# Mutating an antibody Fv against a HicA toxin

The target was a bacterial addiction module toxin of the HicA family.

Target sequence: MARITPIHWRKLLKIFQAEACILVGQTGDHLELKKAGAKRRIVIPKYRDIPVFIIENNLKTAGISRKRYFELQQKV

Starting Fv, numbered sequentially along each chain: VH: EVQLEESGPELVKPGASVKISCKASGYTLTKFPTNWLRQKPGQGLEWIGWVYRSLTIYNEKFKDKATLTADTSSSIVYMHLSSLTSDDNAVYFCTRGREDGGFDYWGEGTLLTVSS VL: DILMTQTPLSLPVSLGDQASISCRSSQSFDEEFDSNYFEWYLQKPGQSPTLLIYKVSNRASGVPDRFSGSGSGTDFTLKISRVEAEDLGVYYCFQQLNLTGTFGAGTKLEVK

Predicted complex (target, then binder):
Amino acid sequence: MARITPIHWRKLLKIFQAEACILVGQTGDHLELKKAGAKRRIVIPKYRDIPVFIIENNLKTAGISRKRYFELQQKV
Amino acid sequence: EVQLEESGPELVKPGASVKISCKASGYTLTKFPTNWLRQKPGQGLEWIGWVYRSLTIYNEKFKDKATLTADTSSSIVYMHLSSLTSDDNAVYFCTRGREDGGFDYWGEGTLLTVSS
Amino acid sequence: DILMTQTPLSLPVSLGDQASISCRSSQSFDEEFDSNYFEWYLQKPGQSPTLLIYKVSNRASGVPDRFSGSGSGTDFTLKISRVEAEDLGVYYCFQQLNLTGTFGAGTKLEVK
């Protein structure tokens, strides 16, 4: 049973962009993306190893299922 | 042993700002979010926000009131509260968030009194 | 955005009674992810709150087994099988389904 594990912020960014999330802001420490229908912005900190709770909460915000996340992870 | 030591009580004038500190010991600050809560006299708990390394997340109600920062080298988390009024009279708690959920260690609380 | 509706707001009991406290979330918990936090806290008079239950049903360290948490979806329950004097105080449910959190309004457990 595959578990979501920490990943690099560049890879996470690619995953969200492949799922129609659009980069709308950047500070020195993090990126903000938006997706149509999402109640809040997606926040990607520029960490080498993004912790799982940040990944999972961003997936919930973007409406991306666990299954879809793993499919996207293989493509990027 | 894990401890969170908050700064002492504050008595301030309306319109002032205050900076409440939370010194963490017995663990590595960067591995856990630090949350801030408040409790007005005779009222329930309100969640203010958390800080995890450089990332901060706020309750929308408090985003223009509170600013959270962490000094990881000293293991201290700060909450700056601005434009204080008597509506800000409360006890303010810092807490450690568990990786699998729950606030397992709590500061003793910082009483803030904004005089009229 | 997530509302936590806690009932009852006041719960008078006799010592030794069973007590039951409910919490309803305006958003359903998604068990697909591990970061779906739901907790219960007790605040005794003049004290900081303490963690009783995390992730719906897990007792925190030192919490007696007369406390049990249950629920799924939007409906969650804290039960105390035999109320003792040390259990009196205000109980809060708390959720952190997204990056933000919300407390319920609290339930005061008190002697009749």

All structures and binding effects were predictions from computer-built interfaces, not measurements.

## Trial 1: VL F33L and L99Y

VL Phe33, in CDR-L1, lay against target Ile4, Glu56, Leu59, Lys60 and Arg66, while VL Leu99, in CDR-L3, touched target Asn57 and hydrogen-bonded to it through the backbone. Together, F33L and L99Y were predicted to be strongly deleterious, so the starting design remained the template. The variant could not be placed reliably. Leucine may have underfilled the ring's broad site, but neither mutation was tested alone.

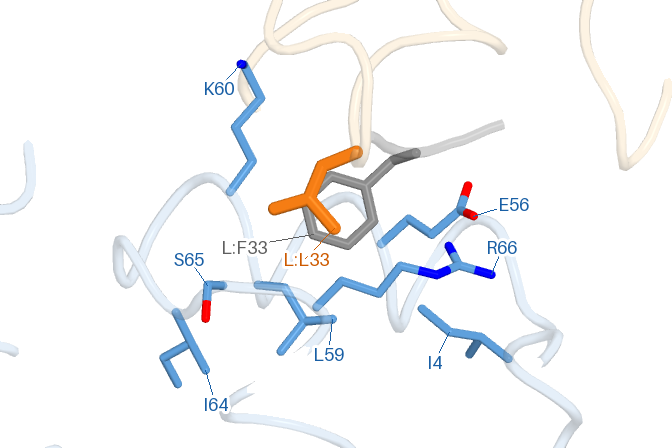
VL F33L near target Ile4, Glu56, Leu59, Lys60 and Arg66, with the old side chain gray, the new one orange and target residues blue. Only one of the repeated predictions is pictured each time, with dashes for its possible hydrogen bonds; the text follows the consensus of the predictions, so the two can differ.

## Trial 2: VL N36S and L97D

Both the VL Asn36 side chain and the VL Leu97 backbone hydrogen-bonded to Lys60, on a target helix. The pair was predicted to be deleterious and was dropped. VL Asp97 formed a salt bridge with that lysine, but VL Ser36 made no lasting contact and VL Glu32 lost target Arg66. An exposed ion pair probably could not repay those losses.

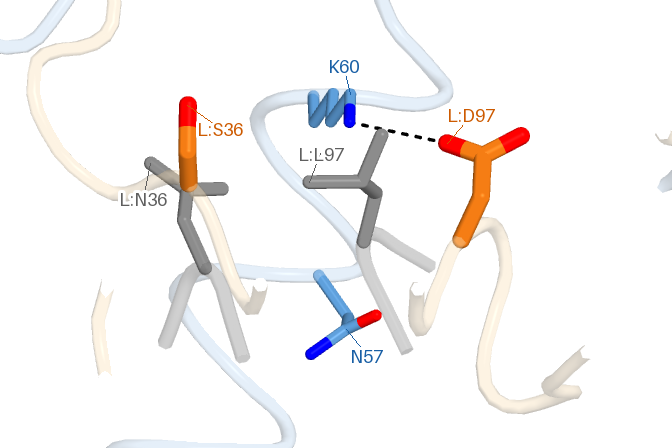
VL L97D and N36S beside target Asn57 and Lys60.

## Trial 3: VH S54N and VL T100W

VH Ser54, in CDR-H2, touched target Asp29 and hydrogen-bonded to Tyr47; VL Thr100 only grazed target Arg40. These mutations were predicted to be beneficial, and both entered the template. VH Asn54 hydrogen-bonded to Asp29 as well as Tyr47, and VL Trp100 rested against Arg40. The amide's longer reach and the indole's broad face could each have helped.

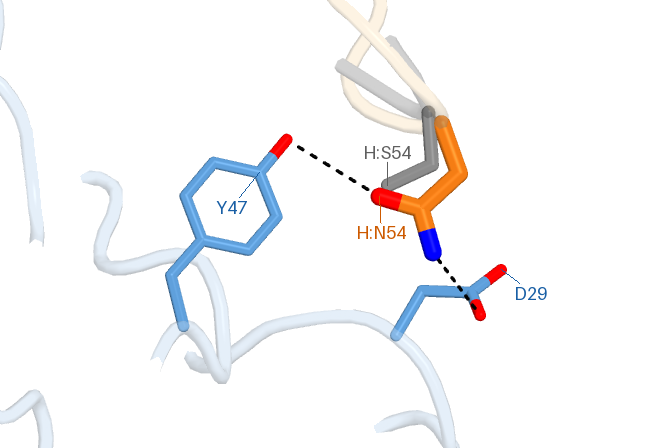
VH S54N with target Asp29 and Tyr47.

## Trial 4: VH W50M with VL F33Q, Y37F and L97V

VH Trp50 and VL Tyr37 both contacted target Phe53, VL Phe33 covered the patch around target Leu59, and the VL Leu97 backbone bonded to target Lys60. A strongly deleterious effect was predicted, and the template stood. VH Met50 lost steady contact and VL Gln33 moved to target Gly63 and Ile64. VL Phe37 met target Glu56 and Asn57, and VL Val97 leaned on Lys60. A polar amide probably suited the ring's site poorly, though any of the four could have contributed.

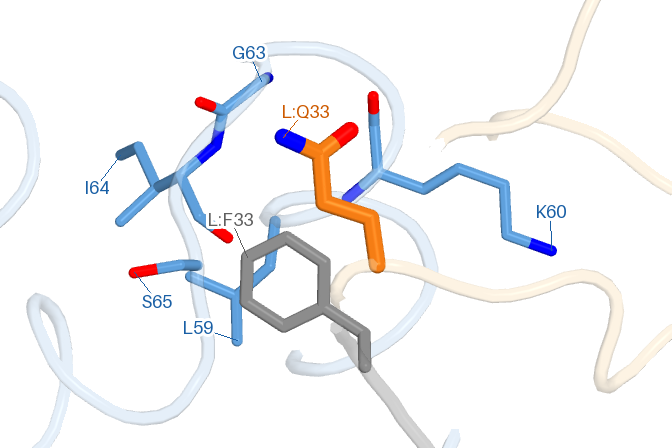
VL F33Q near target Leu59, Lys60, Gly63 and Ile64, with the old binder superposed on the new pose.

## Trial 5: VH Y52F and L55A with VL D34Y and L99M

VH Tyr52 lay against target Tyr47, Pro51, Phe53 and Ile54, and VH Leu55 against target His30 and Pro45. VL Asp34 made a backbone hydrogen bond to target Glu56 despite their like charges, and VL Leu99 touched target Val43 and Asn57. The combination was predicted to be severely deleterious and was discarded. No dependable complex emerged, leaving the cause unresolved.

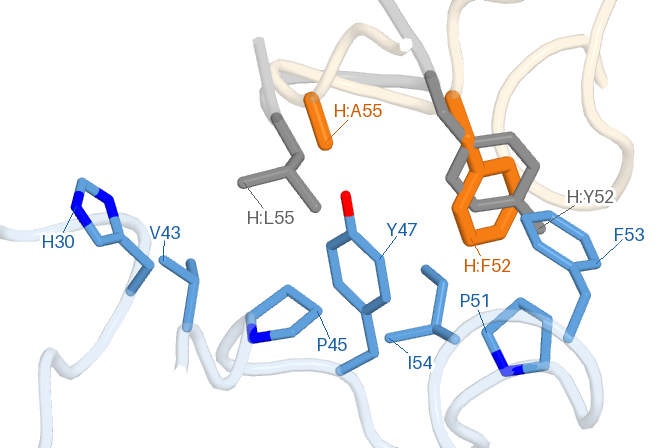
VH Y52F and L55A among target His30, Pro45, Tyr47, Pro51, Phe53 and Ile54.

## Trial 6: VH Y52R and VL S35T

Besides its ring contacts, VH Tyr52 had a backbone hydrogen bond to target Tyr47. VL Ser35 bonded to target Glu56 and, through its backbone, to Lys60. The template was kept, as these mutations were predicted to be highly deleterious. The binding mode became uncertain. Arginine may have put a charge on a largely nonpolar surface, or threonine's methyl may have crowded the serine's bonds.

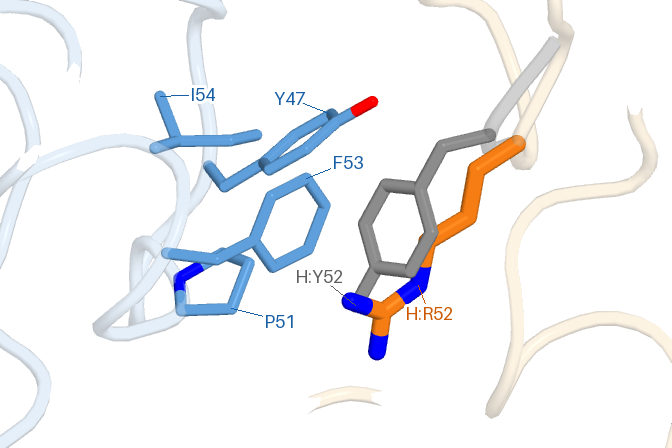
VH Y52R near target Tyr47, Pro51, Phe53 and Ile54, with the variant overlaid on the earlier pose.

## Trial 7: VL E32D and W100T

VL Glu32 touched target Ser65 and Arg66 and bonded to the latter's backbone; VL Trp100 lay on target Arg40. Shortening both was predicted to be deleterious, and neither was kept. VL Asp32 held Arg66 but no longer reached Ser65, VL Thr100 had no steady partner, and VL Asp1 lost a salt bridge to Arg40. Reduced reach at either position could explain the decline.

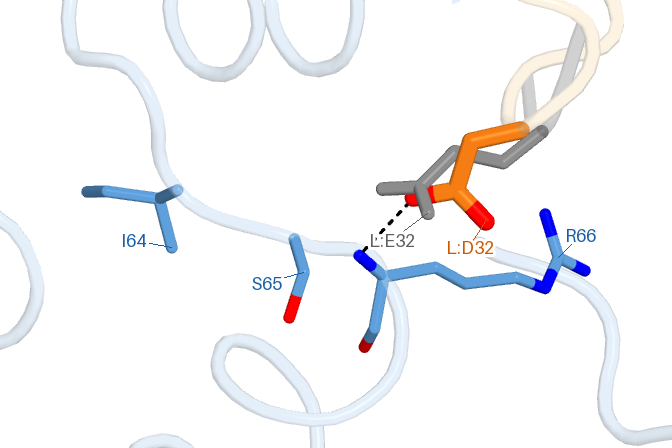
VL E32D beside target Ile64, Ser65 and Arg66.

## Trial 8: VH P33I and L55W with VL E32L and F33M

VH Pro33, in CDR-H1, touched target Phe53, and VH Leu55 touched target His30 and Pro45. VL Glu32 and Phe33 both contacted target Arg66, with the ring extending to Leu59. The set was predicted to be strongly deleterious and was rejected. With no credible placement to inspect, the lost glutamate hydrogen bond, the missing ring and tryptophan's bulk all remained suspects.

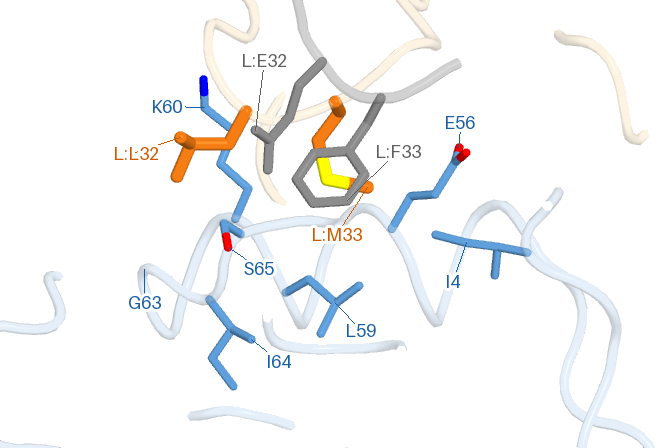
VL F33M and E32L near target Ile4, Glu56, Leu59, Lys60 and Ser65.

## Trial 9: VH P33I and L55F

VH Pro33 again started on target Phe53, and VH Leu55 on target His30 and Pro45. This pair was predicted to be beneficial and gave the new template. VH Ile33 kept the Phe53 contact, while VH Phe55 spanned target His30, Val43, Pro45 and Ile54. The ring seemed to fill the nonpolar surface between strand and helix better, although isoleucine may have shared the credit.

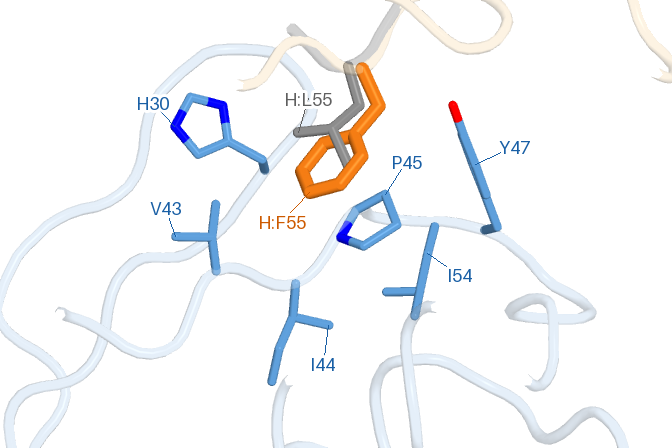
VH L55F against target His30, Val43, Pro45 and Ile54.

## Trial 10: VL N36Y and N98D

VL Asn36 hydrogen-bonded to target Lys60, and the VL Asn98 backbone to target Asn57. Replacing them was predicted to be strongly deleterious, leaving the template unchanged. VL Tyr36 only brushed Lys60, and VL Asp98 formed a salt bridge with target Arg40. As in trial 2, a new ion pair apparently did not offset lost hydrogen bonds to the helix.

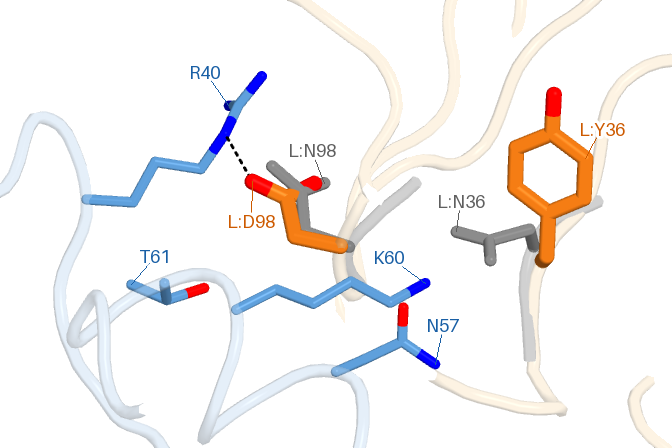
VL N98D and N36Y with target Arg40, Asn57, Lys60 and Thr61.

## Trial 11: VH W50G and R53Y

VH Trp50 lay against target Phe53, and VH Arg53 against target Tyr47. The effect was predicted to be severely deleterious, so the template stayed. The model settled on no clear arrangement. Glycine may have left a cavity or loosened CDR-H2, but the tyrosine could also have been responsible.

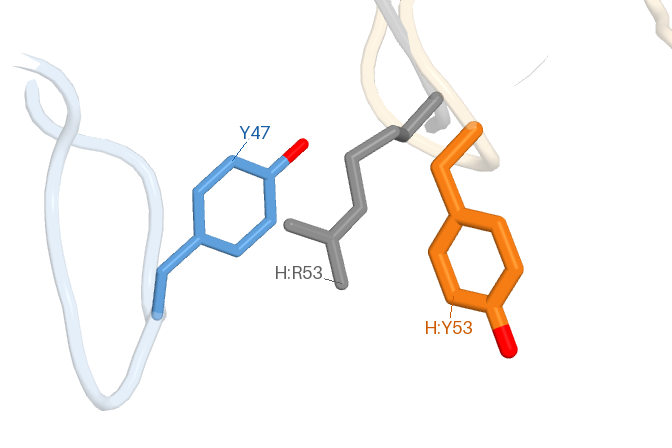
VH R53Y beside target Tyr47, with the variant overlaid on the earlier pose.

## Trial 12: VH W50L with VL L97H, L99F and W100I

VH Trp50 contacted target Phe53. In CDR-L3, the VL Leu97 backbone bonded to target Lys60, VL Leu99 touched target Asn57, and VL Trp100 covered target Arg40 and Val43. All four mutations joined the template, since together they were predicted to be beneficial.

VL Phe99 packed against target Phe53, Ile54 and Asn57, with a backbone bond to Asn57, and VH Asn54 gained a backbone bond to target His30. VH Leu50 made no stable contact, while VL His97 and Ile100 only skimmed the target. The new ring plausibly took over the packing that VH Trp50 had supplied, though no variant isolated it.

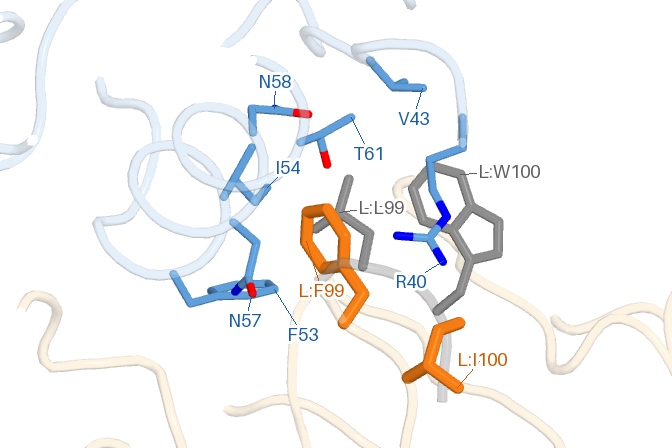
VL L99F and W100I near target Arg40, Val43, Phe53, Ile54 and Asn57.

## Trial 13: VL D30E and I100Y

VL Asp30 made only glancing contact with target Lys60, as did VL Ile100 with target Arg40. The mutations were predicted to be neutral and were not carried forward. VL Glu30 remained marginal, and VL Tyr100 settled on Arg40, while VH Asn54 lost its packing against target His30. A ring at VL 100 seemed optional in this background.

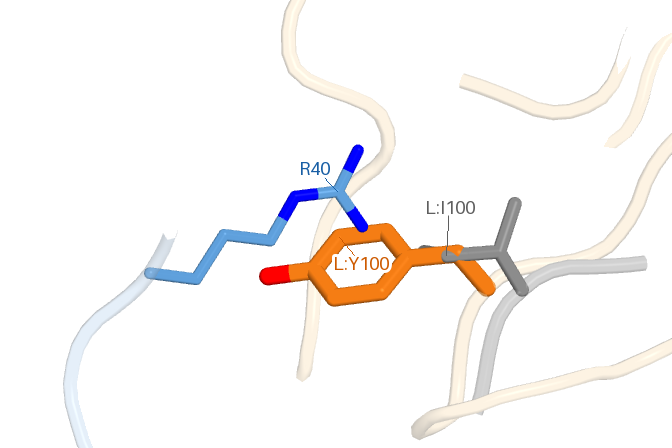
VL I100Y next to target Arg40.

## Trial 14: VH Y52P and VL D34Y

VH Tyr52 contacted target Tyr47, Pro51 and Phe53, and the VL Asp34 backbone bonded to target Glu56. This pair was predicted to be highly deleterious and was set aside. No trustworthy pose was found. Proline would have removed the ring and constrained the loop backbone, and any relief of charge repulsion at VL 34 was apparently insufficient.

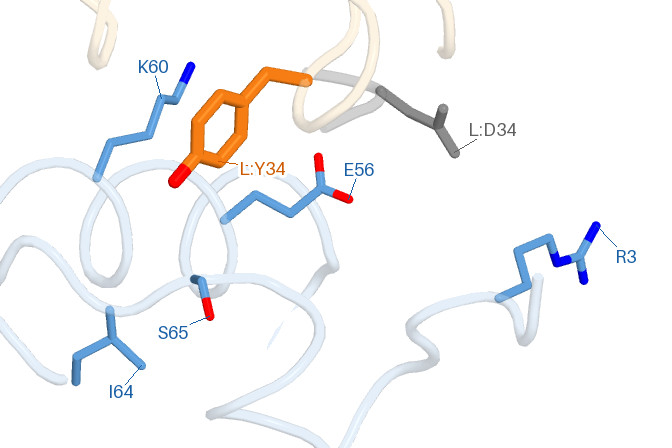
VL D34Y near target Arg3, Glu56 and Lys60, with the variant overlaid on the earlier pose.

## Trial 15: VH I33F and F55L with VL E32D and N98L

VH Ile33 touched target Phe53, and VH Phe55 covered target Val43, Pro45, Phe53 and Ile54. VL Glu32 met target Ser65 and Arg66, while VL Asn98 bonded to target Arg40, Asn57 and Thr61. The prediction was strongly deleterious, and the template was retained.

VH Phe33 spread onto target Pro51 and Ile54, but VH Leu55 reached only target His30 and Ile54. VL Asp32 kept just a backbone bond to Arg66, and VL Leu98 lost the bonds to Arg40 and Thr61. Those losses probably outweighed the added packing.

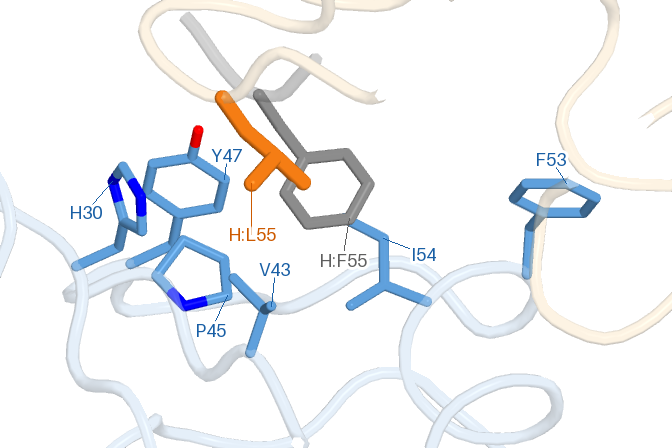
VH F55L among target His30, Val43, Pro45, Phe53 and Ile54.

## Trial 16: VH I33P and F55L

VH Ile33 rested on target Phe53, and VH Phe55 combined its broad packing with a backbone bond to target Tyr47. Restoring the starting residues was predicted to be deleterious, so the template held. VH Pro33 still touched Phe53, but VH Leu55 retained only target Val43 and Ile54, and VH Asn54 lost target His30. This supported the trial 9 pair, with the ring the likelier contributor.

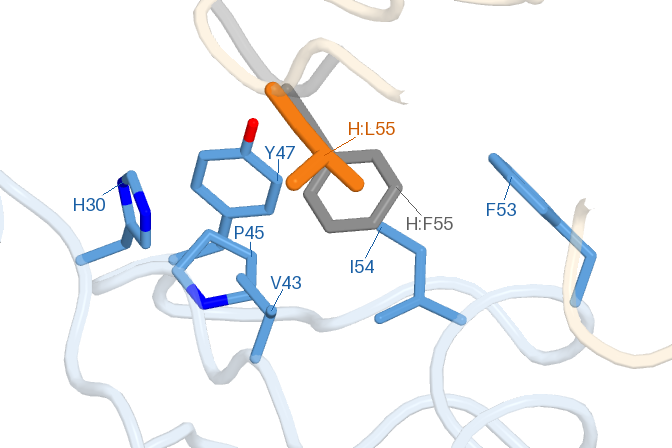
VH F55L with target Val43, Pro45, Tyr47, Phe53 and Ile54.

## The final design and what the target favors

The best design came from trial 12 and was predicted to bind far better than the start, with a confidently modelled interface. It carried VH P33I, W50L, S54N and L55F, and VL L97H, L99F and T100I.

Final sequences: VH: EVQLEESGPELVKPGASVKISCKASGYTLTKFITNWLRQKPGQGLEWIGLVYRNFTIYNEKFKDKATLTADTSSSIVYMHLSSLTSDDNAVYFCTRGREDGGFDYWGEGTLLTVSS VL: DILMTQTPLSLPVSLGDQASISCRSSQSFDEEFDSNYFEWYLQKPGQSPTLLIYKVSNRASGVPDRFSGSGSGTDFTLKISRVEAEDLGVYYCFQQHNFIGTFGAGTKLEVK

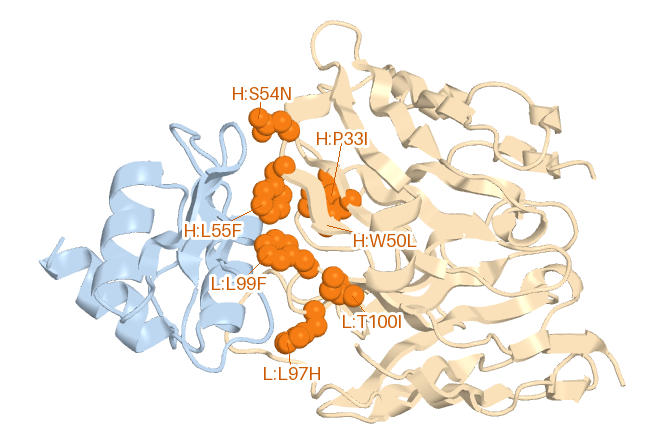
The final complex, with the target pale blue, the binder pale orange and side chains that differ from the start as orange spheres.

The predictions favored aromatic coverage of the target's nonpolar surface at Val43, Pro45, Pro51, Phe53 and Ile54, supplied by VH Tyr52, VH Phe55 and VL Phe99, with VH Ile33 alongside. They also favored keeping VL Phe33 on the patch around target Leu59.

Around these rings, the preferred side chains were hydrogen-bonding ones: VH Asn54 for target Tyr47, VL Ser35 for Glu56, VL Asn36 for Lys60, VL Asn98 for Thr61 and VL Glu32 for the Arg66 backbone. VH 50 and VL 100 could do without tryptophan in the final combination.

The predictions argued against replacing VH Tyr52 or VL Phe33, shrinking VH Phe55, shortening VL Glu32, putting tyrosine at VL 34, or trading hydrogen bonds for salt bridges to target Lys60 or Arg40. Because every trial combined mutations, these preferences remained inferences about individual positions.